# A nanobody against a helical face of an HD domain protein

The target is an HD domain-containing protein from Candidatus Magasanikbacteria, and the binder is a 124-residue nanobody.

Target sequence: MFPKEEKRTMLRKKAQCLIRMKNKVIALFAENSPAAHDIGHISRVVKWTRIIARSEYPQDEEIRFLSRMAGWPHDTGRTVSDENHWDYSGDILLDWFKEDSFLSSLSVQHKERILYAVVNHWNDEANDFPEAIILRDADKLDSFGEIGVKRLVEYHHGNEEKIMRGLRLHYQMKADLKTKTARSIMEQGNLFGPIKELQRNLLSSRIKKLKLT

Starting nanobody: QVQLVESGGGLVQPGGSLRLSCAASGFTLNYYNMGWFRQDPGKEREFVAALEIFSGSPAYADSVKGRFTISRDNAKNTLYLQMNNPKPEDTAVYYCARFRLFGNTLSPSDVDYWGQGTQVTVSS

Predicted starting complex, target first:
């Protein structure tokens, strides 16, 4: 096989694996779509992984592939439980690697890296591979901007006290962004601005309630 | 922080049985390649058994096949080595191991975290 032919065959296999992973996640979420962590969230996170990987590692197509492959299944465990969903996501992914003909054909190295990124997407100390860092940054970015505000309010069913307590985590998530690209996206897009506006509105509402008493 | 803590070592009669435990913390054991090695004084660590994420069956050193069984309990985040019919040559310090990704599970040089070890002594 000539080098160009081998490369085209490998690119085709990767594209098939990405399509297969996407379709399995869509099918799973069609049965049960968790609030605030739906297929829309997953799709936006996958888009962020591609953007971050392309900017941070412009010469490494493998990192872009692995980031997208980990992005699709990262929240599948939420169809089972929100608590420790990353472990349930890992269990689902292991079953798919065993049972699906396209996904089972991935190299052991690819499977291990994708699994590592998925099961550690909660853990800012799990930095053995770039796609794990990229996935966590991508996931954090979807917590900000107008979309992030909508998701936070929806998650807490509009409860102002719970929303206010949840905003503490947004300050920490902003501080925890690791990649230069993710930090630039946050700053250039003013993605923290809507979070600060929500906080000001909640504080203003609390002050009005105290004055009426 | 990753930690591996072995227990269950001690003195055992030939033909008896002993079960070693390795409690893992700081990671979920089920998503990593794990193994057991053993060491005589003055020698290099020797492969005993491994569980690989994507392998259908455990791997064993020829010297322990049919006698030792590696297993895990995901609920307890614990790795086990069941030692049946131990022989005097099984006397060693036994180490729990987590392999680096892409590591050769037969090779101690591909272990990224070791336990402190537990002594097993098989009486003559």
């Amino acid at each position: 096989m000539f080098p160009k032919e081998e490369k085209r065959t490998m690119l085709r296999k990767k594209a098939q694996c990405l399509i297969r992973m996407k379709n399995k996640v869509i099918a799973l979420f069609a049965e049960n779509s968790p609030a605030a962590h739906d297929i829309g969230h997953i799709s936006r996170v996958v888009k962020w992984t591609r953007i971050i990987a392309r900017s941070e590692y412009p010469q490494d197509e493998e990192i872009r592939f692995l980031s997208r492959m980990a992005g699709w299944p990262h929240d599948t465990g939420r169809t089972v439980s929100d608590e420790n969903h990353w472990d349930y996501s890992g269990d689902i992914l292991l079953d798919w690697f065993k049972e699906d003909s396209f996904l089972s054909s991935l190299s052991v190295q690819h499977k291990e890296r994708i699994l590592y990124a998925v099961v550690n997407h909660w853990n800012d100390e799990a930095n053995d591979f770039p796609e794990a860092i990229i996935l966590r940054d991508a996931d954090k970015l979807d917590s900000f901007g107008e979309i992030g505000v909508k998701r936070l309010v929806e998650y807490h069913h509009g409860n102002e006290e719970k929303i206010m307590r949840g905003l503490r985590l947004h300050y920490q998530m902003k501080a925890d962004l690791k990649t230069k690209t993710a930090r630039s996206i946050m700053e250039q897009g003013n993605l923290f601005g809507p979070i600060k506006e929500l906080q000001r509105n909640l504080l203003s509402s609390r002050i009005k309630k105290l004055k009426l008493t | 922080q990753v930690q591996l803590v072995e227990s269950g070592g001690g003195l055992v009669q030939p033909g008896g049985s002993l079960r070693l435990s390795c409690a893992a913390s700081g990671f979920t054991l089920n998503y990593y390649n794990m193994g057991w090695f053993r060491q005589d004084p003055g020698k290099e660590r020797e492969f005993v058994a491994a569980l690989e994420i994507f392998s259908g069956s455990p791997a064993y050193a020829d010297s322990v096949k049919g006698r030792f069984t590696i297993s895990r309990d995901n609920a307890k985040n614990t790795l086990y080595l069941q030692m049946n019919n131990p022989k005097p040559e099984d006397t060693a310090v036994y180490y729990c191991a987590r392999f680096r990704l892409f590591g050769n599970t037969l090779s101690p040089s591909d272990v990224d975290y070791w336990g402190q070890g537990t002594q097993v002594t098989v009486s003559s």

All structures and binding outcomes here are computational estimates, and none has been measured. Numbering runs sequentially along each chain and follows no antibody scheme.

The nanobody sits against a mostly helical surface. In CDR1, T28 hydrogen-bonds to target D87. Y31 lies over target D87, G90, L94, L115 and V119, with hydrogen bonds to D91 and the D87 backbone. Y32 rests on target Y116 and hydrogen-bonds to target N120, while N33 hydrogen-bonds to target E112.

In CDR2, I53 touches target L115, and F54 sits among target L94, F97, V108, K111 and E112. In CDR3, L101 meets target Y116 and F129, while F102 lies against target Q109, R113 and F129 and makes a backbone hydrogen bond to target E112.

Each mutant is built on and compared with the template, meaning the best design so far.

## 1. L101V

Should the binder carry L101V, its predicted affinity rises sharply. Valine keeps target Y116 and F129 and adds E112 and R113, although the neighbouring binder F102 lets go of R113 and F129. The shorter, β-branched side chain may seat CDR3 more snugly against the helix. This mutant becomes the template.

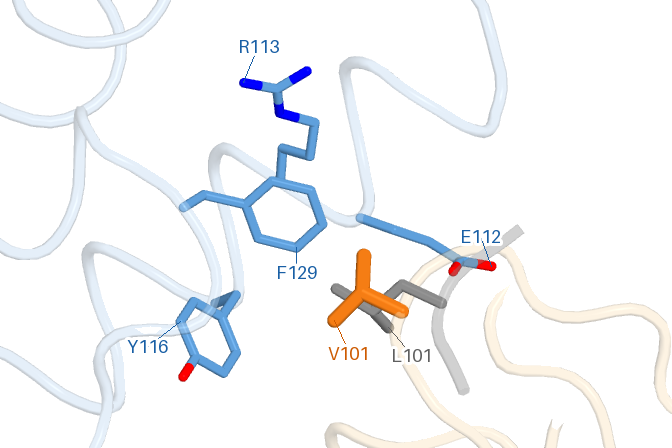
L101V beside target E112, R113, Y116 and F129, with the old side chain gray, the new one orange and target residues blue. The close-ups each come from a single predicted structure, whose polar contacts are dashed; a bond that most other predictions lack is treated as absent in the text.

## 2. F54D

The computed outcome of F54D is a large loss of binding. The template's phenylalanine lies against target L94, F97, K111 and E112, whereas the mutant cannot be placed reliably. Aspartate presumably gives up that nonpolar packing and brings a charge that is costly to bury.

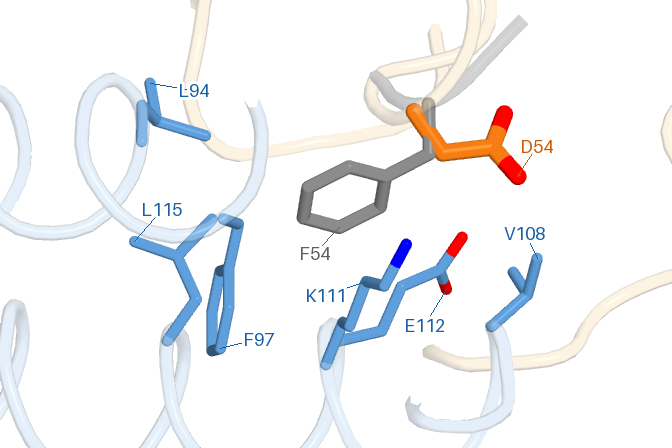
F54D laid onto the earlier design's pose, among target L94, F97, V108, K111, E112 and L115.

## 3. Y32S

Think of Y32S as a major downgrade to predicted binding. The hydrogen bond to target N120 goes, and serine finds no lasting partner, probably because its hydroxyl cannot reach as far. Binder Y31 gains a hydrogen bond to the target D91 backbone and F102 recovers target R113 and F129, but these do not compensate.

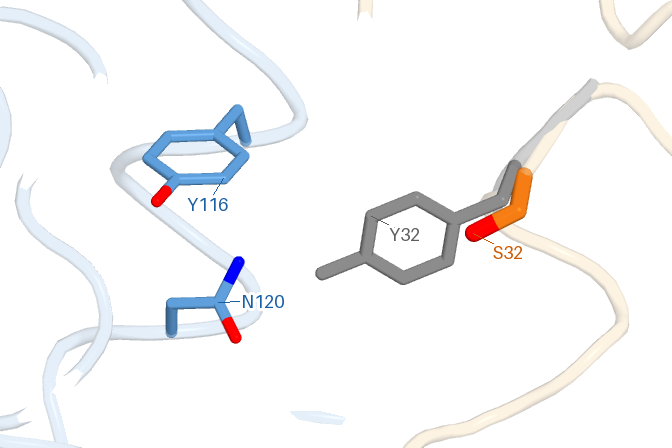
Y32S beside target Y116 and N120.

## 4. Y31L

Owing to Y31L, the modelled complex weakens greatly. Tyrosine spreads across target G90, L94, L115 and V119 and hydrogen-bonds to D87 and D91; with leucine, no dependable binding mode emerges. Hydrophobicity alone seems insufficient, and a branched side chain may be a poor substitute for a flat ring over a helical glycine.

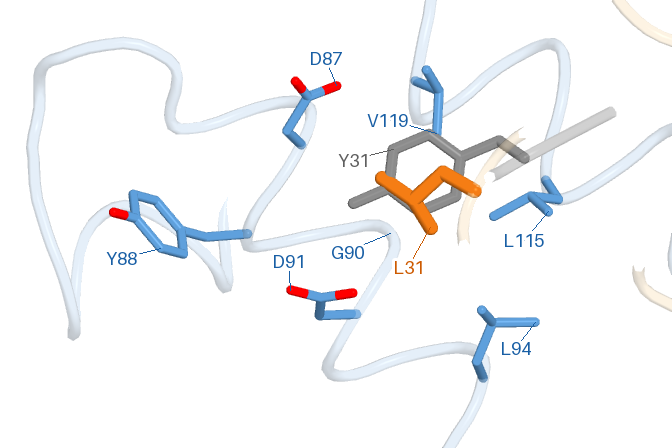
Y31L among target D87, G90, D91, L94, L115 and V119.

## 5. N33E/F102Q

Against the template, N33E/F102Q is predicted to bind far worse. E33 replaces a hydrogen bond to target E112 with a nearby like charge. Q102 keeps target Q109 and the backbone bond to E112 but loses V108, and binder V101 comes off target Y116. Repulsion and thinner packing are both plausible causes, and this mutant cannot separate them.

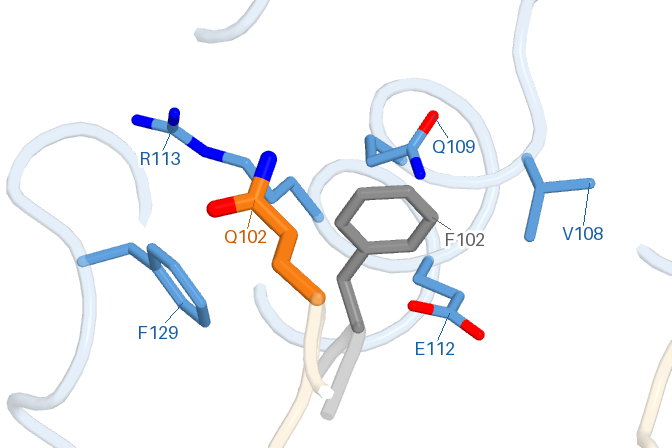
F102Q beside target V108, Q109, E112, R113 and F129.

## 6. Y31K/F54N

For the Y31K/F54N mutant, binding is expected to deteriorate severely. Both rings that meet target L94 give way to polar side chains, and the nanobody's placement becomes uncertain. This agrees with the earlier single mutations at these positions, though the share of each is unknown.

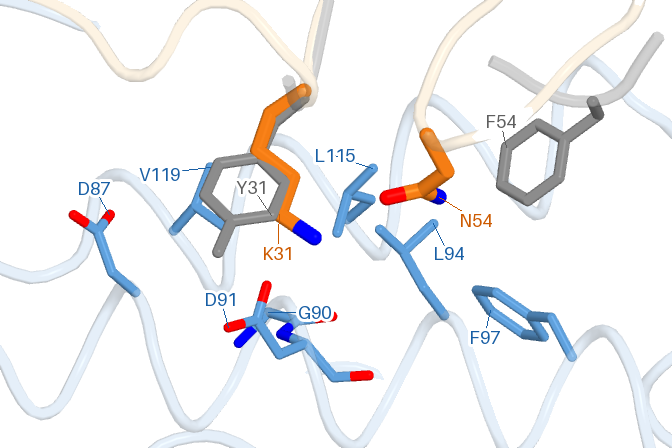
Y31K/F54N laid onto the earlier design's pose, with target D87, G90, D91, L94, F97, L115 and V119.

## 7. Y31N

Should the binder carry Y31N, its computed affinity falls steeply. Asparagine keeps the bond to the target D87 backbone and still touches G90 and V119, but loses L94, L115 and the bond to D91. The nanobody shifts, parting its Y32, N33 and I53 from target N120, E112 and L115, respectively. The ring at 31 apparently helps hold these other residues in register.

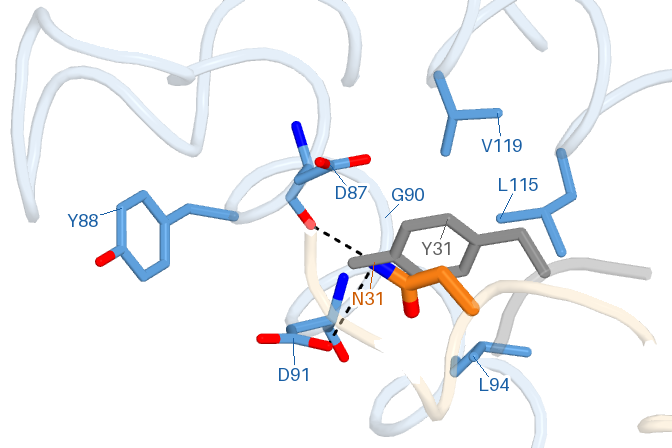
Y31N among target D87, G90, D91, L94, L115 and V119.

## 8. Y32H

The predicted outcome of Y32H is a heavy loss of binding. Where tyrosine hydrogen-bonds to target N120, histidine yields no structure secure enough to read contacts from. It is aromatic and polar but shorter, so, as with serine, reach may be the problem.

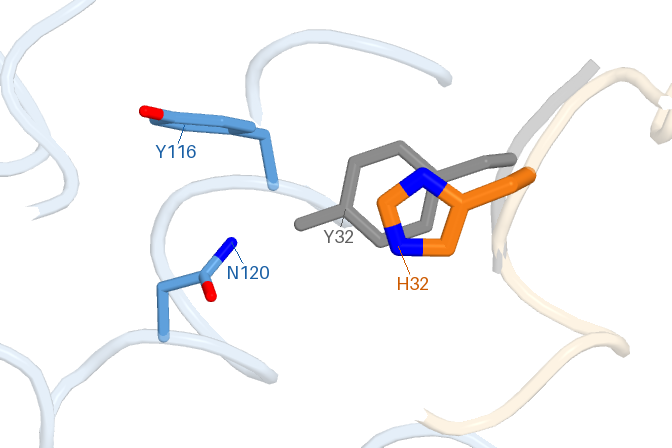
Y32H beside target Y116 and N120.

## 9. T28F

Think of T28F as a downgrade to modelled binding. Phenylalanine leans on target D87 in place of threonine's hydrogen bond, and binder Y31 gains a bond to the target D91 backbone. A nonpolar ring is probably a poor partner for this acidic patch.

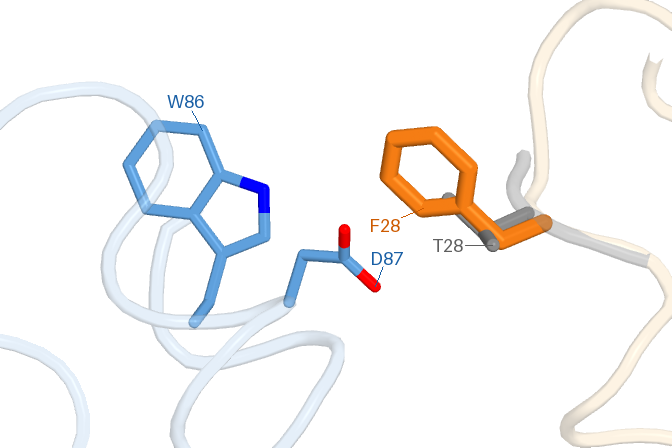
T28F beside target W86 and D87.

## 10. N33K/F102H

Owing to N33K/F102H, the complex is predicted to weaken. Lysine might seem a natural partner for target E112, yet it loses asparagine's hydrogen bond and makes no persistent contact. H102 holds target Q109 and the backbone bond to E112 but drops V108, and binder I53 leaves target L115. Either mutation could be responsible, and an opposite charge evidently does not guarantee a salt bridge.

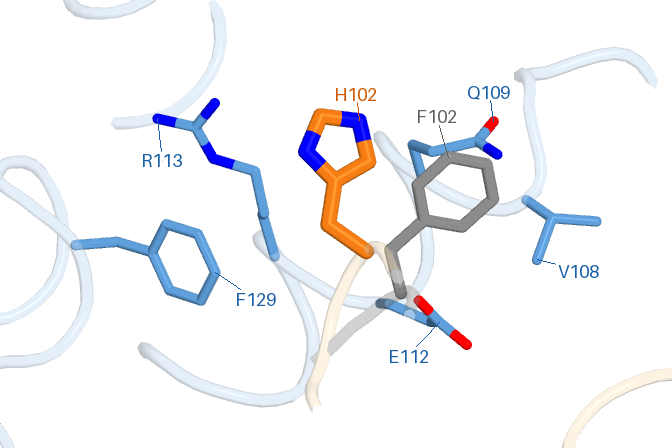
F102H beside target V108, Q109, E112, R113 and F129.

## 11. F54W

Compared with the template, F54W comes out far worse in predicted binding. Phenylalanine's seat against target L94, F97, K111 and E112 gives way to an ill-defined arrangement. Since tryptophan is also aromatic and hydrophobic, the site likely selects for size and shape as well.

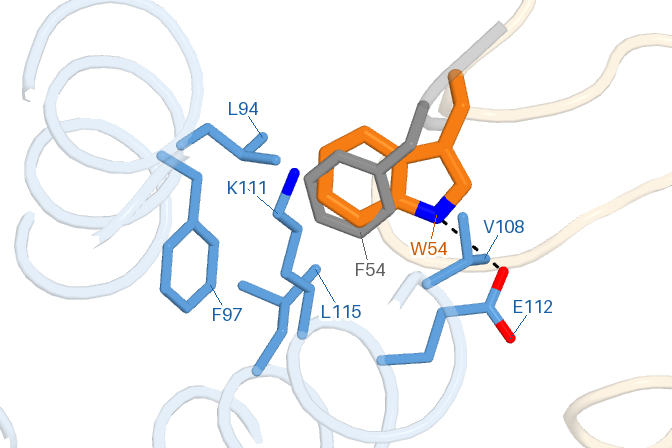
F54W among target L94, F97, V108, K111, E112 and L115.

## 12. V101R

For the V101R mutant, modelled binding deteriorates markedly. Arginine abandons valine's site at target E112, R113, Y116 and F129 to form salt bridges with D87 and D91 and touch V119. The nanobody moves: its T28 and Y31 lose target D87, Y31 now rests on target D91 and hydrogen-bonds to D95, and N30 bonds to target K98. The new polar contacts apparently cannot repay the loss of the original fit.

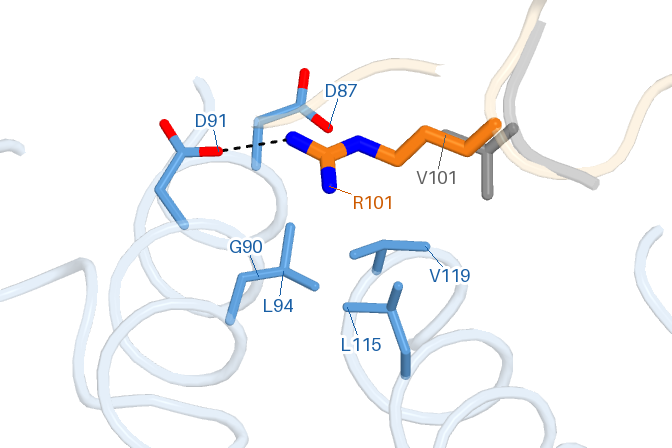
V101R with the old binder laid onto the new pose, beside target D87, G90, D91, L94, L115 and V119.

## 13. Y31F/N33P

Should the binder carry Y31F/N33P, its expected affinity drops a long way, and no trustworthy orientation remains. Phenylalanine removes the hydroxyl from a tyrosine that hydrogen-bonds to target D87 and D91. Proline removes the amide that bonds to target E112 and may also distort CDR1. This pair alone cannot tell us which matters more.

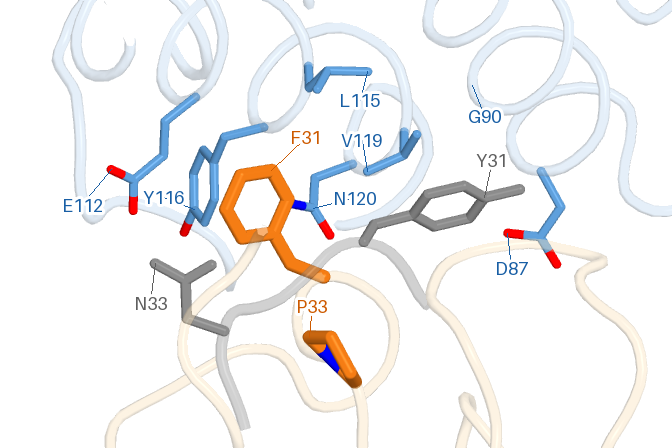
Y31F/N33P with target D87, G90, E112, L115, Y116, V119 and N120.

## 14. F102L

The computed outcome of F102L is a gain in binding. Leucine keeps target Q109 and the backbone bond to E112, and trades V108 for packing against E112, R113 and F129. A smaller side chain that is still nonpolar seems to fit better next to binder V101. The template now carries L101V/F102L.

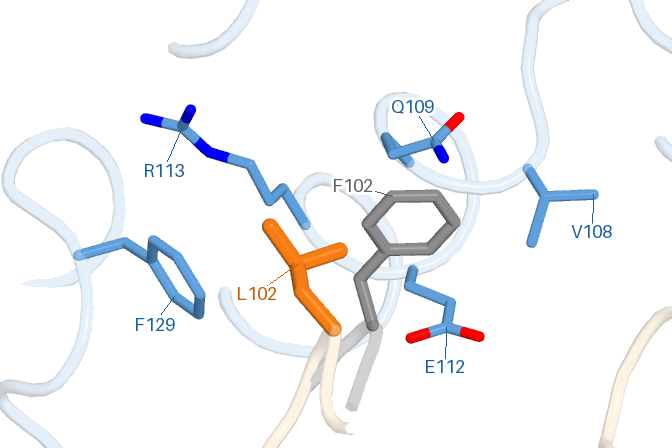
F102L beside target V108, Q109, E112, R113 and F129.

## 15. N33S/F54L

Think of N33S/F54L as a severe downgrade to predicted binding. In the template, N33 bonds to target E112, and F54 nestles among target L94, F97, V108, K111, E112 and L115. The mutant finds no convincing position. Serine may fall short of its partner and leucine may underfill the site, but neither is tested alone.

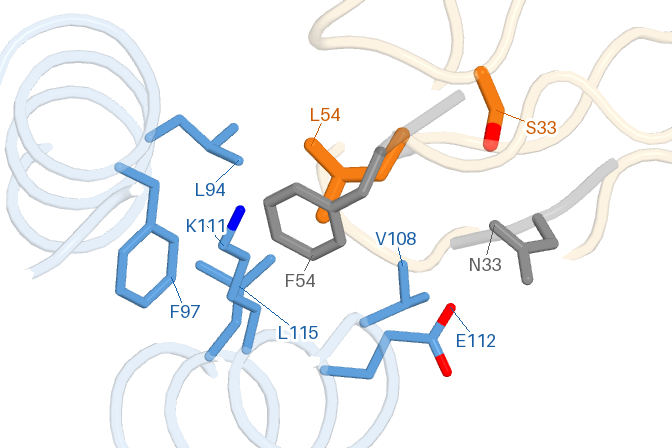
N33S/F54L with target L94, F97, V108, K111, E112 and L115.

## 16. T28R

Owing to T28R, the modelled complex strengthens. Arginine lies against target D87 without threonine's hydrogen bond, and binder Y31 gains a bond to the target D91 backbone. T28F makes the same changes and fares worse, so contacts alone do not explain the gain. A positive charge near target D87 and D91 is the likely difference. T28R joins the template.

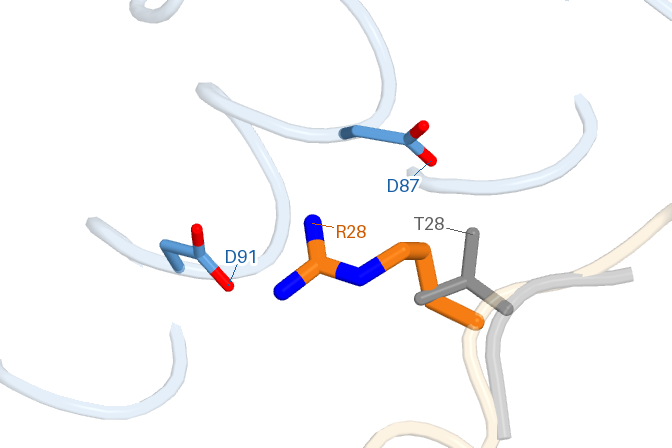
T28R beside target D87 and D91.

## 17. R28K

Set against the template, R28K is about equivalent in predicted binding. Lysine keeps the packing against target D87 and adds a salt bridge to D91, with no clear benefit. This suggests that positive charge matters more than the group carrying it. The template keeps arginine.

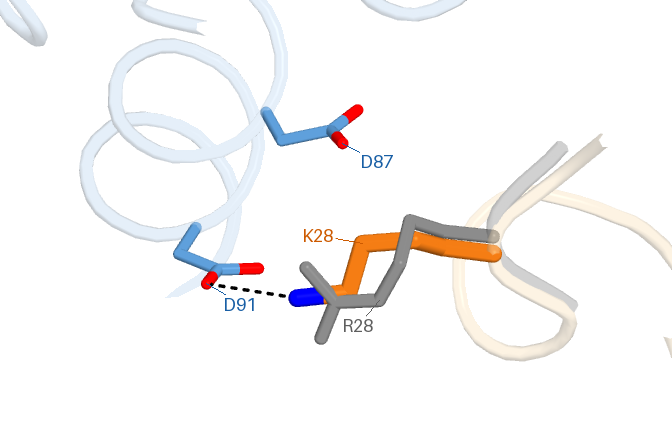
R28K beside target D87 and D91.

## 18. Y31F/D112V

For the Y31F/D112V mutant, binding is predicted to improve. F31 loses tyrosine's hydrogen bonds but covers target D87, G90, D91, L94, L115 and V119. The binder's D112, in CDR3 and distinct from target E112, lies close to target D128; valine removes that like charge without making a stable contact of its own.

Relief of repulsion may help, though neither mutation can be credited alone. The tyrosine hydroxyl is dispensable in this setting, which casts suspicion on the proline in Y31F/N33P. Both mutations are kept.

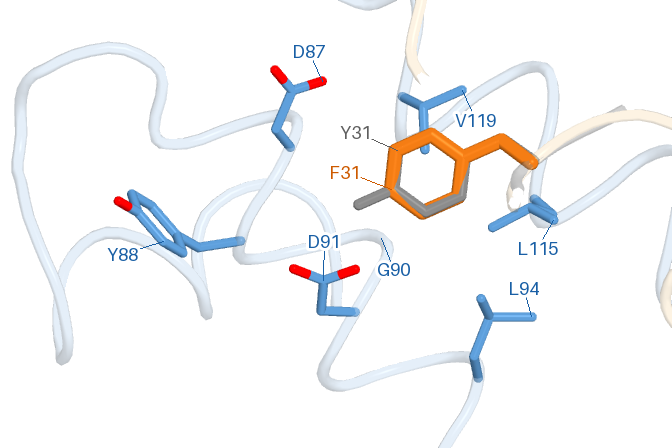
Y31F among target D87, G90, D91, L94, L115 and V119.

## The best design and what the target wants

The best design is T28R/Y31F/L101V/F102L/D112V, predicted to bind far better than the start and with a confidently modelled interface. In it, binder R28 forms a salt bridge with target D91, to which binder N30 also hydrogen-bonds.

Final nanobody: QVQLVESGGGLVQPGGSLRLSCAASGFRLNFYNMGWFRQDPGKEREFVAALEIFSGSPAYADSVKGRFTISRDNAKNTLYLQMNNPKPEDTAVYYCARFRVLGNTLSPSDVVYWGQGTQVTVSS

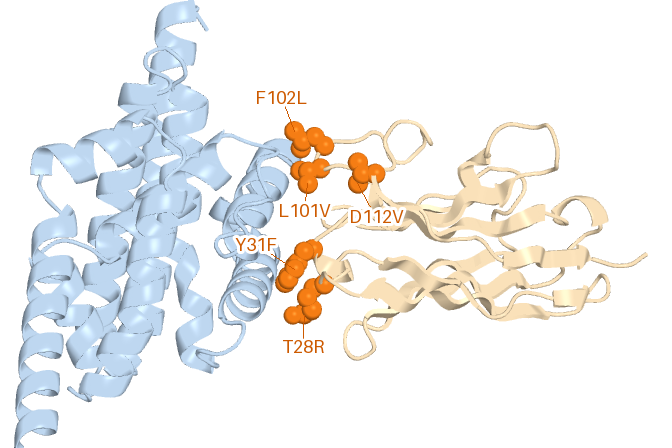
The whole final complex, with the target pale blue, the binder pale orange and side chains that differ from the start as orange spheres.

The predictions favor six-membered aromatic rings at binder positions 31 and 54, both meeting target L94. Position 31 takes phenylalanine or tyrosine over target G90, L115 and V119, while 54 prefers phenylalanine against target F97. They also favor keeping Y32 for its reach to target N120, and N33 for its bond to target E112, although 33 is never mutated alone.

In CDR3, the predictions favor compact nonpolar side chains, valine at 101 and leucine at 102, against the target surface around E112, R113, Y116 and F129. Near the acidic target D87 and D91, they favor arginine or lysine at binder position 28.

They argue against non-aromatic replacements at 31 or 54, tryptophan at 54, shorter side chains at 32, phenylalanine at 28 and arginine at 101, whose new salt bridges come with a displaced interface. More tentatively, they disfavor acidic binder residues beside target E112 or D128.